# Minibinder variants against a bacterial metallo-beta-lactamase domain-containing protein

Target sequence: MTVSHAPETIELPGAKISRISVGPLDNNVYLVEDLATRNALLIDAANETGRILEMVANSGSKVALILTTHQHPDHWQSLADVAKELDAPTAIGRLDAPGVPVPADQLLTDGDELRIGELQLPVVELRGHTPGSVALSLSQADSPTHVFTGDSLFPGGVGKTTSPEDFDSLINDVTERIFGRLPDTTAVHPGHGAGTTLGVERPHLGEWRARGW

Starting binder, 68 residues: MNEEKFEDLDIEQKAVNLSPAQAEIFFKLAFKVIKEEKTYEAAKERLMKDAPMVTEEEIEKVIDYLLS

Modelled complex:
Amino acid sequence: MTVSHAPETIELPGAKISRISVGPLDNNVYLVEDLATRNALLIDAANETGRILEMVANSGSKVALILTTHQHPDHWQSLADVAKELDAPTAIGRLDAPGVPVPADQLLTDGDELRIGELQLPVVELRGHTPGSVALSLSQADSPTHVFTGDSLFPGGVGKTTSPEDFDSLINDVTERIFGRLPDTTAVHPGHGAGTTLGVERPHLGEWRARGW
Amino acid sequence: MNEEKFEDLDIEQKAVNLSPAQAEIFFKLAFKVIKEEKTYEAAKERLMKDAPMVTEEEIEKVIDYLLS
Repeated sequence: MTVSHAPETIELPGAKISRISVGPLDNNVYLVEDLATRNALLIDAANETGRILEMVANSGSKVALILTTHQHPDHWQSLADVAKELDAPTAIGRLDAPGVPVPADQLLTDGDELRIGELQLPVVELRGHTPGSVALSLSQADSPTHVFTGDSLFPGGVGKTTSPEDFDSLINDVTERIFGRLPDTTAVHPGHGAGTTLGVERPHLGEWRARGW
Repeated sequence: MNEEKFEDLDIEQKAVNLSPAQAEIFFKLAFKVIKEEKTYEAAKERLMKDAPMVTEEEIEKVIDYLLS
């Protein structure tokens, strides 16, 4: 038995979020379970196929969809193997689909909503780190909202961009579509490393805009 | 946050064009790789494989910085 870091878990009314950190860049793989139906969403089959499959097996849930948050290769190294092993369909933002060699079964655009069992997860596009990066939110009754931001929002800043135009696009989308729509208690689950909340980060938006990165 | 602190973060971020959180993760990897690999070329090859979002040119700059 391969023993490594156990998933970190958060329980919500009717749902459970599990996270493992994989690969040399501490990529986060999330499993979001609907507890009523035992259907789950897997977010970013990034690396360490065996650890991803072990987390899914131990959950007792069936992965109904594998989402890739964006086209950067460190987020999908295990995608082909995990999708095949779980016999699960895949989804990605439409503008990022050409960047991933595993064909997607579902292409996402801004305003779509994923349904996983009884869970409903609104989708937004956050354009700039890549053209088609998406984020998802989960809101269960009487609990804080959770948002999965891939590499678009981290503690302390937005994700890497390669031009001032892409930075402007990203900071504007993150401001409007995340901070402008979700409360301060919202927990942020990024593609790498530790999470944060919108309340911790919101006071720094002006600072980020002024520094340009 | 004072301007000197911004400049320090800007220098580190500009080397790899990553947000502060991602840069910290990448630099930890780069330190490990440089300590473990015996040649410049082996370190570069390993970083290119392990951090594909960072360009070869950015990796070269980071190796040079860390060896300075």

The site on this metallo-beta-lactamase domain-containing protein consisted mostly of loops. On one side, target K160 formed a salt bridge with binder E58, made a hydrogen bond to the backbone of binder V16 and lay against binder L18, while target W213 met binder Q13. Binder S19, A21 and Q22 gathered around target F154, and binder I25 reached target L25, D26 and H192. Binder L29 and residues 50 to 53 covered target P24, L25, P73 and D74.

All structures and changes in binding described here were computed, and none was measured. Each mutant was made from and compared with the parent, meaning the best design up to that point.

## The K160 salt bridge and the F154 patch

E to T at position 58 weakened predicted binding, and the starting design remained the parent. Binder E58 had paired with target K160, and the model could not place the mutant reliably. Threonine is shorter and uncharged, so loss of the salt bridge was a plausible cause.

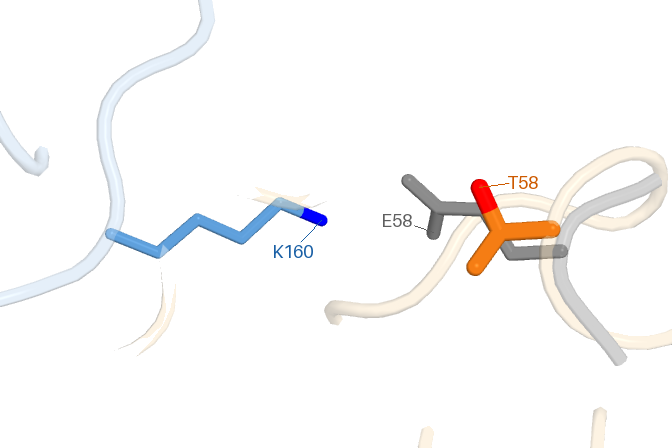
E to T at position 58 beside target K160, with the old side chain in gray, the new one in orange and the target in blue. Each close-up shows one of several predicted models, with close polar atoms joined by dashes; the description keeps to bonds found in a majority of the models.

Q to L at position 22 gave a predicted gain, and this mutant became the parent. The glutamine had rested against target F154; leucine kept that contact and also reached target H192. A nonpolar side chain probably fitted against these rings better than an amide, which is costly to remove from water.

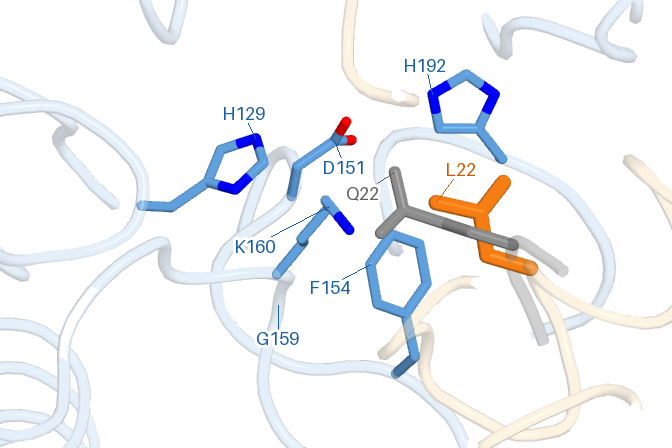
Q to L at position 22, with target F154, H192 and their neighbours.

Combining L to Y at position 22 with D to P at position 50 brought a predicted loss, so neither was kept. Tyrosine still met target F154 and H192, whereas binder position 50 moved from target P24 to L25. Binder A51 and M53 left target L25, and binder P52 and M53 picked up target H72. Proline may have distorted the end of helix 4, but its effect could not be separated from that of the tyrosine.

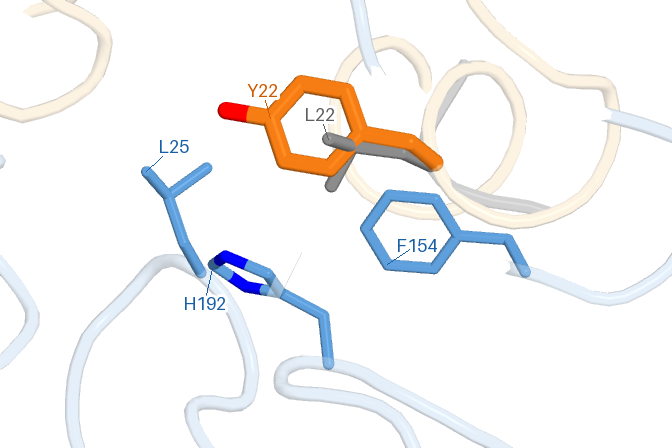
L to Y at position 22, with target L25, F154 and H192.

## The P24 and K160 sides of the site

With L to V at position 18 and D to K at position 50, the binder was far less likely to bind, by the model, and the parent stayed. Binder L18 had leaned on target K160, and binder D50 on target P24. No dependable complex emerged, leaving open whether the shorter side chain, the reversed charge or both were responsible.

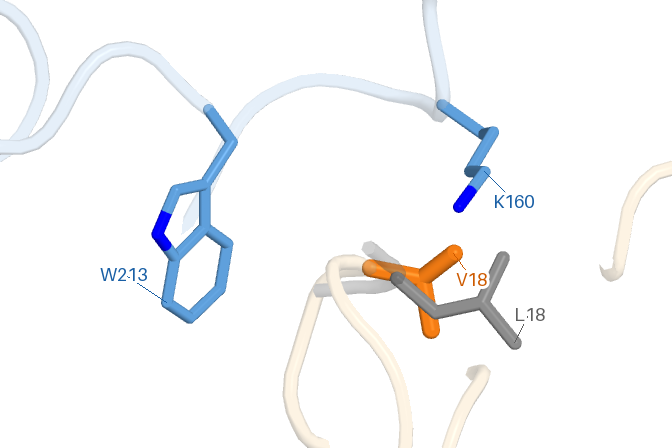
L to V at position 18, with target K160 and W213.

D to F at position 50 together with E to Y at position 58 produced a large predicted loss and was dropped. Aromatic rings replaced the acids that had met target P24 and K160, and the mutant's placement was uncertain. Tyrosine cannot form the salt bridge, which may account for part of the loss.

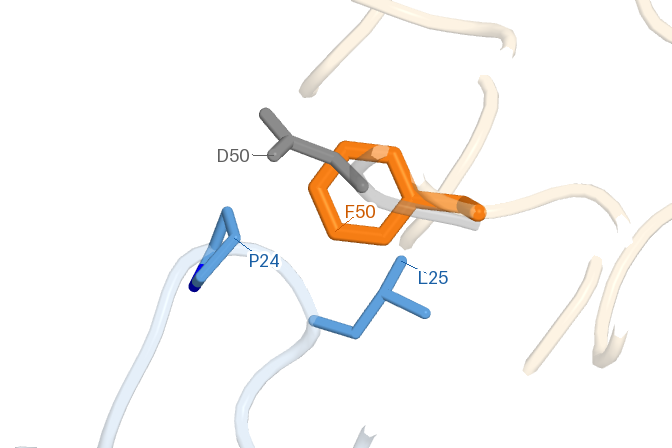
D to F at position 50 near target P24 and L25, with the mutant laid onto the parent's pose.

## W213 and the H192 loop

M to S at position 1 and Q to S at position 13 strengthened predicted binding, and both were carried forward. Binder position 1 had no lasting contact with the target before or after. At position 13, glutamine had lain against target W213, and serine formed a hydrogen bond to it. That bond was a reasonable explanation, although neither substitution was tried alone.

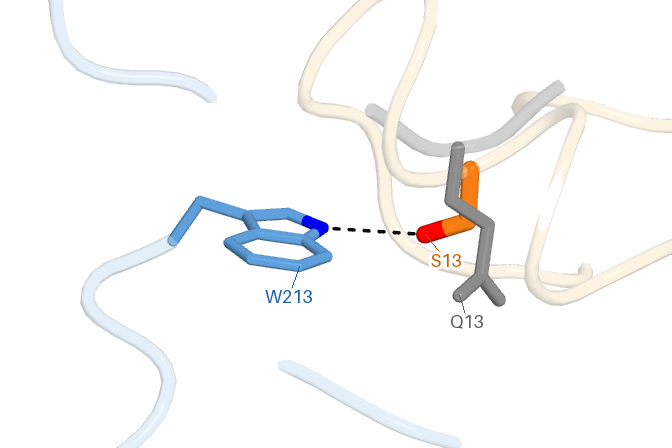
Q to S at position 13, with target W213.

I to H at position 25 made predicted binding much weaker, and isoleucine was retained. Binder I25 had sat against target L25, D26 and H192, but the model found no convincing arrangement with histidine. A flat, polar ring was probably a poor replacement for a branched hydrocarbon beside the target leucine.

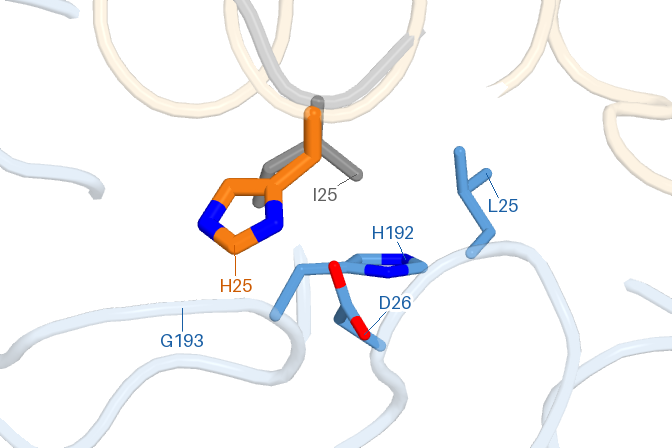
I to H at position 25, with target L25, D26, H192 and G193.

N to K at position 17 with A to Q at position 21 gave a large predicted gain and became the new parent. Asparagine had only grazed target K160 and W213, whereas the longer lysine lay against both. Binder A21 had by then been touching target P155; glutamine reached target G193 and A194 and hydrogen-bonded to the A194 backbone. Together these apparently outweighed the loss of binder S13's hydrogen bond, binder S19's contact with target G157 and binder I25's with target H192.

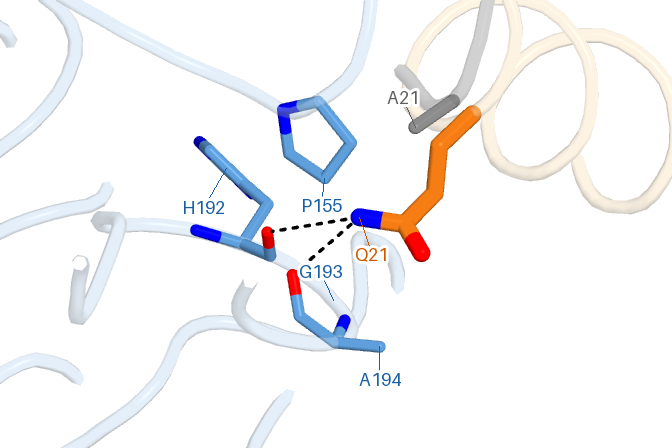
A to Q at position 21, with target P155, H192, G193 and A194.

## Around target P24, L25 and D74

D to Y at position 50 led to a large predicted loss and was not kept. Tyrosine touched target P24 as aspartate had, but binder L29 lost target P24, binder A51 lost target L25 and binder P52 lost target D74. The bulky ring seemed to hold its own contact at its neighbours' expense.

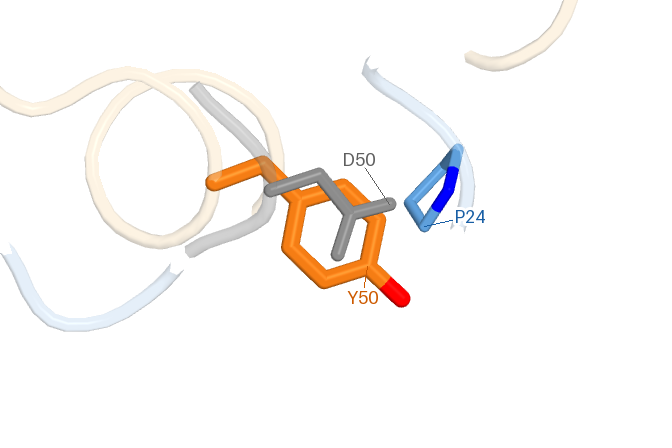
D to Y at position 50, with target P24.

After F to V at position 26, predicted binding was weaker, so phenylalanine stayed. Binder F26 had only brushed target L25, and valine made no consistent contact. Binder Q21 gained target P155, but binder A51 left target L25 and binder P52 left target P73 and D74. The ring may have supported that loop from within the binder.

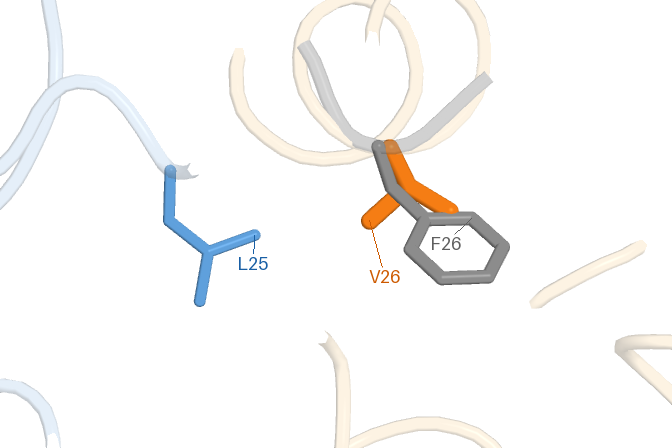
F to V at position 26, with target L25.

D to L at position 50 left the binder less likely to bind, by the model, and was set aside. Leucine only skimmed target P24 and L25, and binder P52 again lost target D74. Although target P24 is nonpolar, a more hydrophobic partner did not help, perhaps because aspartate better maintained the shape of the adjoining binder loop.

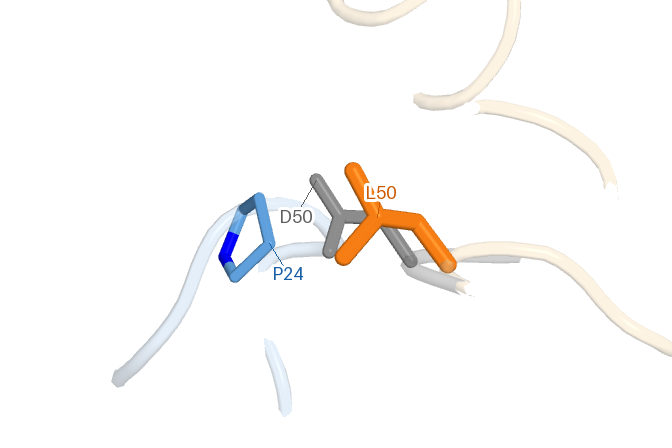
D to L at position 50, with target P24.

The mutant carrying F to H at position 6 and P to V at position 52 showed a predicted loss, leaving the parent unchanged. Histidine gave up binder F6's faint contact with target E207. Proline had fitted against target P73 and D74, while valine only grazed these and target H72; binder L29 also lost target P24. Proline's rigid ring may have mattered, but it was not tested separately.

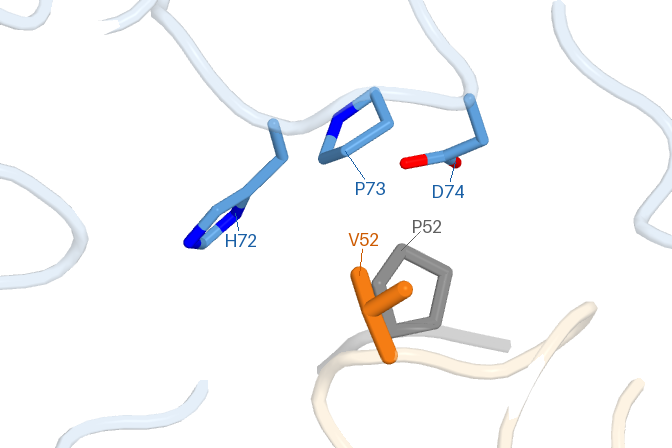
P to V at position 52, with target H72, P73 and D74.

## Binder helix 3 and its surroundings

L to S at position 22 weakened predicted binding, and leucine was kept. Where leucine had spanned target F154 and H192, serine scarcely reached F154. Binder S13 and the backbone of binder L18 gained hydrogen bonds to target W213, and binder S19 regained target G157, but these apparently did not make up for the lost nonpolar packing.

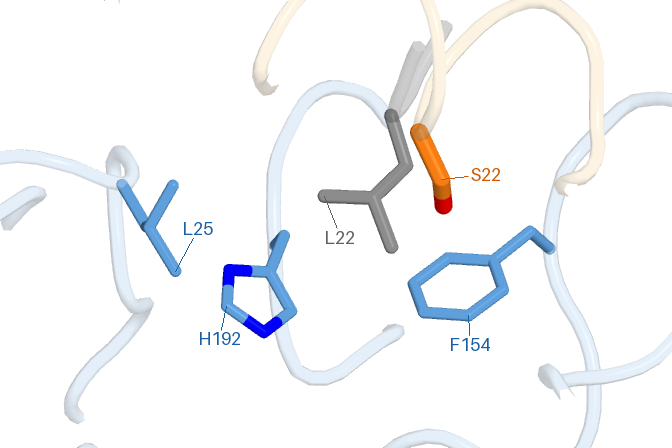
L to S at position 22, with target L25, F154 and H192.

Pairing F to V at position 6 with D to Y at position 50 caused a large predicted loss, and both were discarded. Valine lost the light touch on target E207, tyrosine stayed on target P24, and binder P52 parted from target D74. Tyrosine alone had already given a large loss, so it could have been enough here.

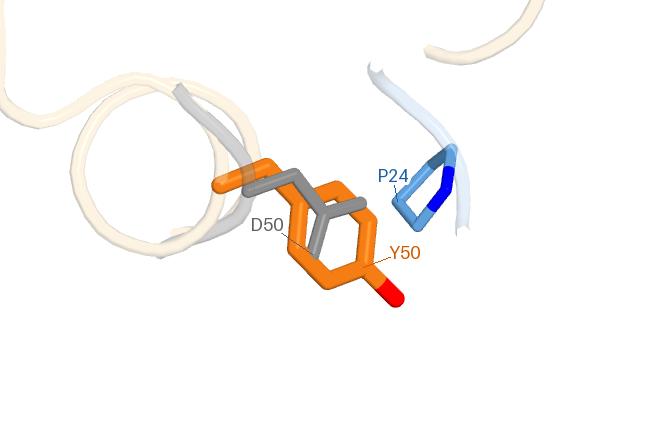
D to Y at position 50, beside target P24.

With E to K at position 3 and P to H at position 20, predicted binding fell, and the parent stood. Neither residue at position 3 held a contact with the target. Binder P20 had rested on target G156; histidine did not, and binder S19 also lost target F154. Proline often suits the start of a helix and may have positioned this segment, though the charge reversal could also have contributed.

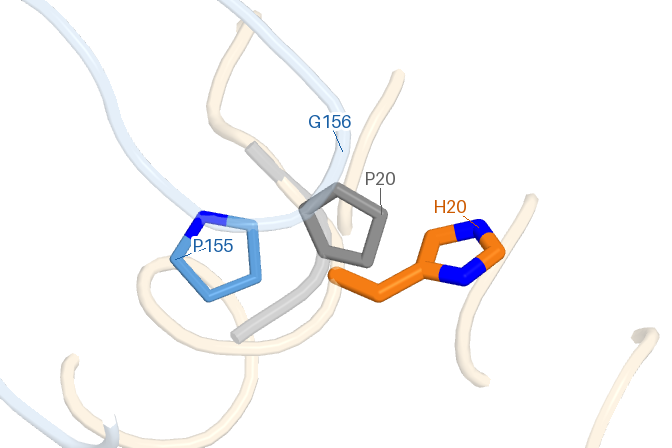
P to H at position 20, with target P155 and G156.

K to N at position 17 and L to Q at position 22 made the binder far less likely to bind, by the model, and were not adopted. Both restored starting residues: asparagine loosened the contact with target K160 and W213, and glutamine kept target F154 but lost H192. Gains elsewhere, including binder S13's hydrogen bond to target W213, did not compensate. The result agreed with the earlier preference for leucine at position 22.

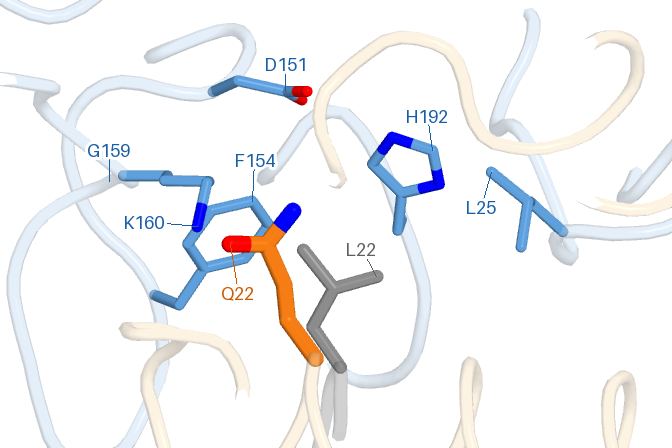
L to Q at position 22, with target F154, H192 and surrounding residues.

F to S at position 26 resulted in much weaker predicted binding and was rejected. The model could not settle on a bound arrangement, and binder F26's slight contact with target L25 did not explain so large an effect. As with valine, removing the ring may have disturbed the binder's own packing, more severely with a small polar residue.

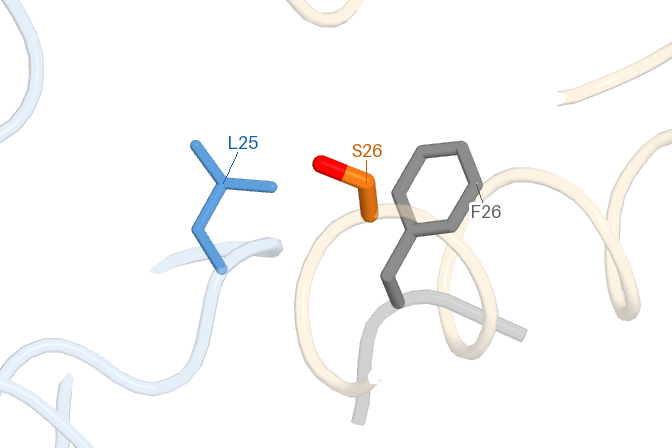
F to S at position 26, with target L25.

K to L at position 17 with Q to V at position 21 gave a large predicted loss, and the parent was retained. Leucine only brushed target K160 and missed W213. Valine lay against target F154 and P155 instead of G193 and A194, and its side chain could not supply the hydrogen bond. Binder I25 regained target H192, but the shorter reach at one or both substituted positions probably cost more.

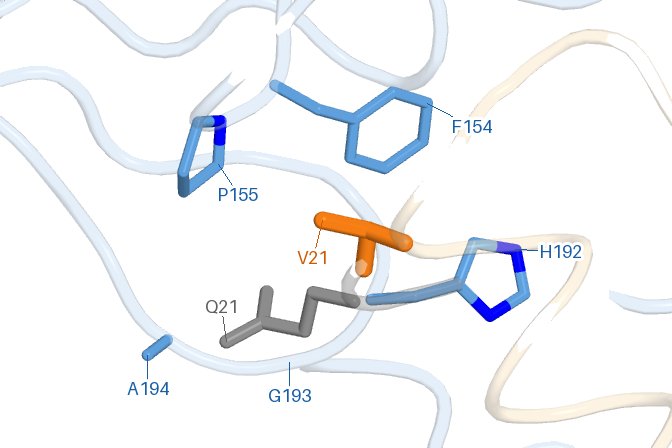
Q to V at position 21, with target F154, P155, H192, G193 and A194.

## The whole interface

The best design overall carried M to S at position 1, Q to S at position 13, N to K at position 17, A to Q at position 21 and Q to L at position 22. Its predicted binding was much stronger than that of the starting design, and its interface was modelled with confidence.

Final binder: SNEEKFEDLDIESKAVKLSPQLAEIFFKLAFKVIKEEKTYEAAKERLMKDAPMVTEEEIEKVIDYLLS

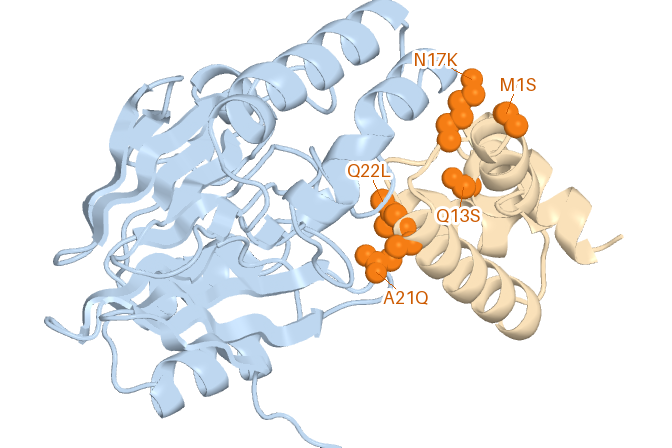
The final complex, with the target in pale blue, the binder in pale orange and the side chains that differ from the start as orange spheres.

The predictions favored aliphatic side chains on binder helix 3: leucine at position 22 against target F154 and H192, and isoleucine at position 25 against target L25 and D26. Nearby they favored long side chains with polar ends, with binder K17 along target K160 and W213 and binder Q21 bonded to the backbone of target A194, although neither was varied alone. Binder S1 and S13 were favored as a pair, but the S13 hydrogen bond did not persist in the final complex.

The predictions also favored keeping binder E58 opposite target K160, binder D50 beside target P24, and binder F26 despite its slight contact. The case for the binder prolines at positions 20 and 52 rested on paired substitutions. The changes to avoid, by the model, were polar residues at positions 22 and 25, smaller ones at position 26, loss of the acid at position 58, and bulky replacements at position 50, especially tyrosine.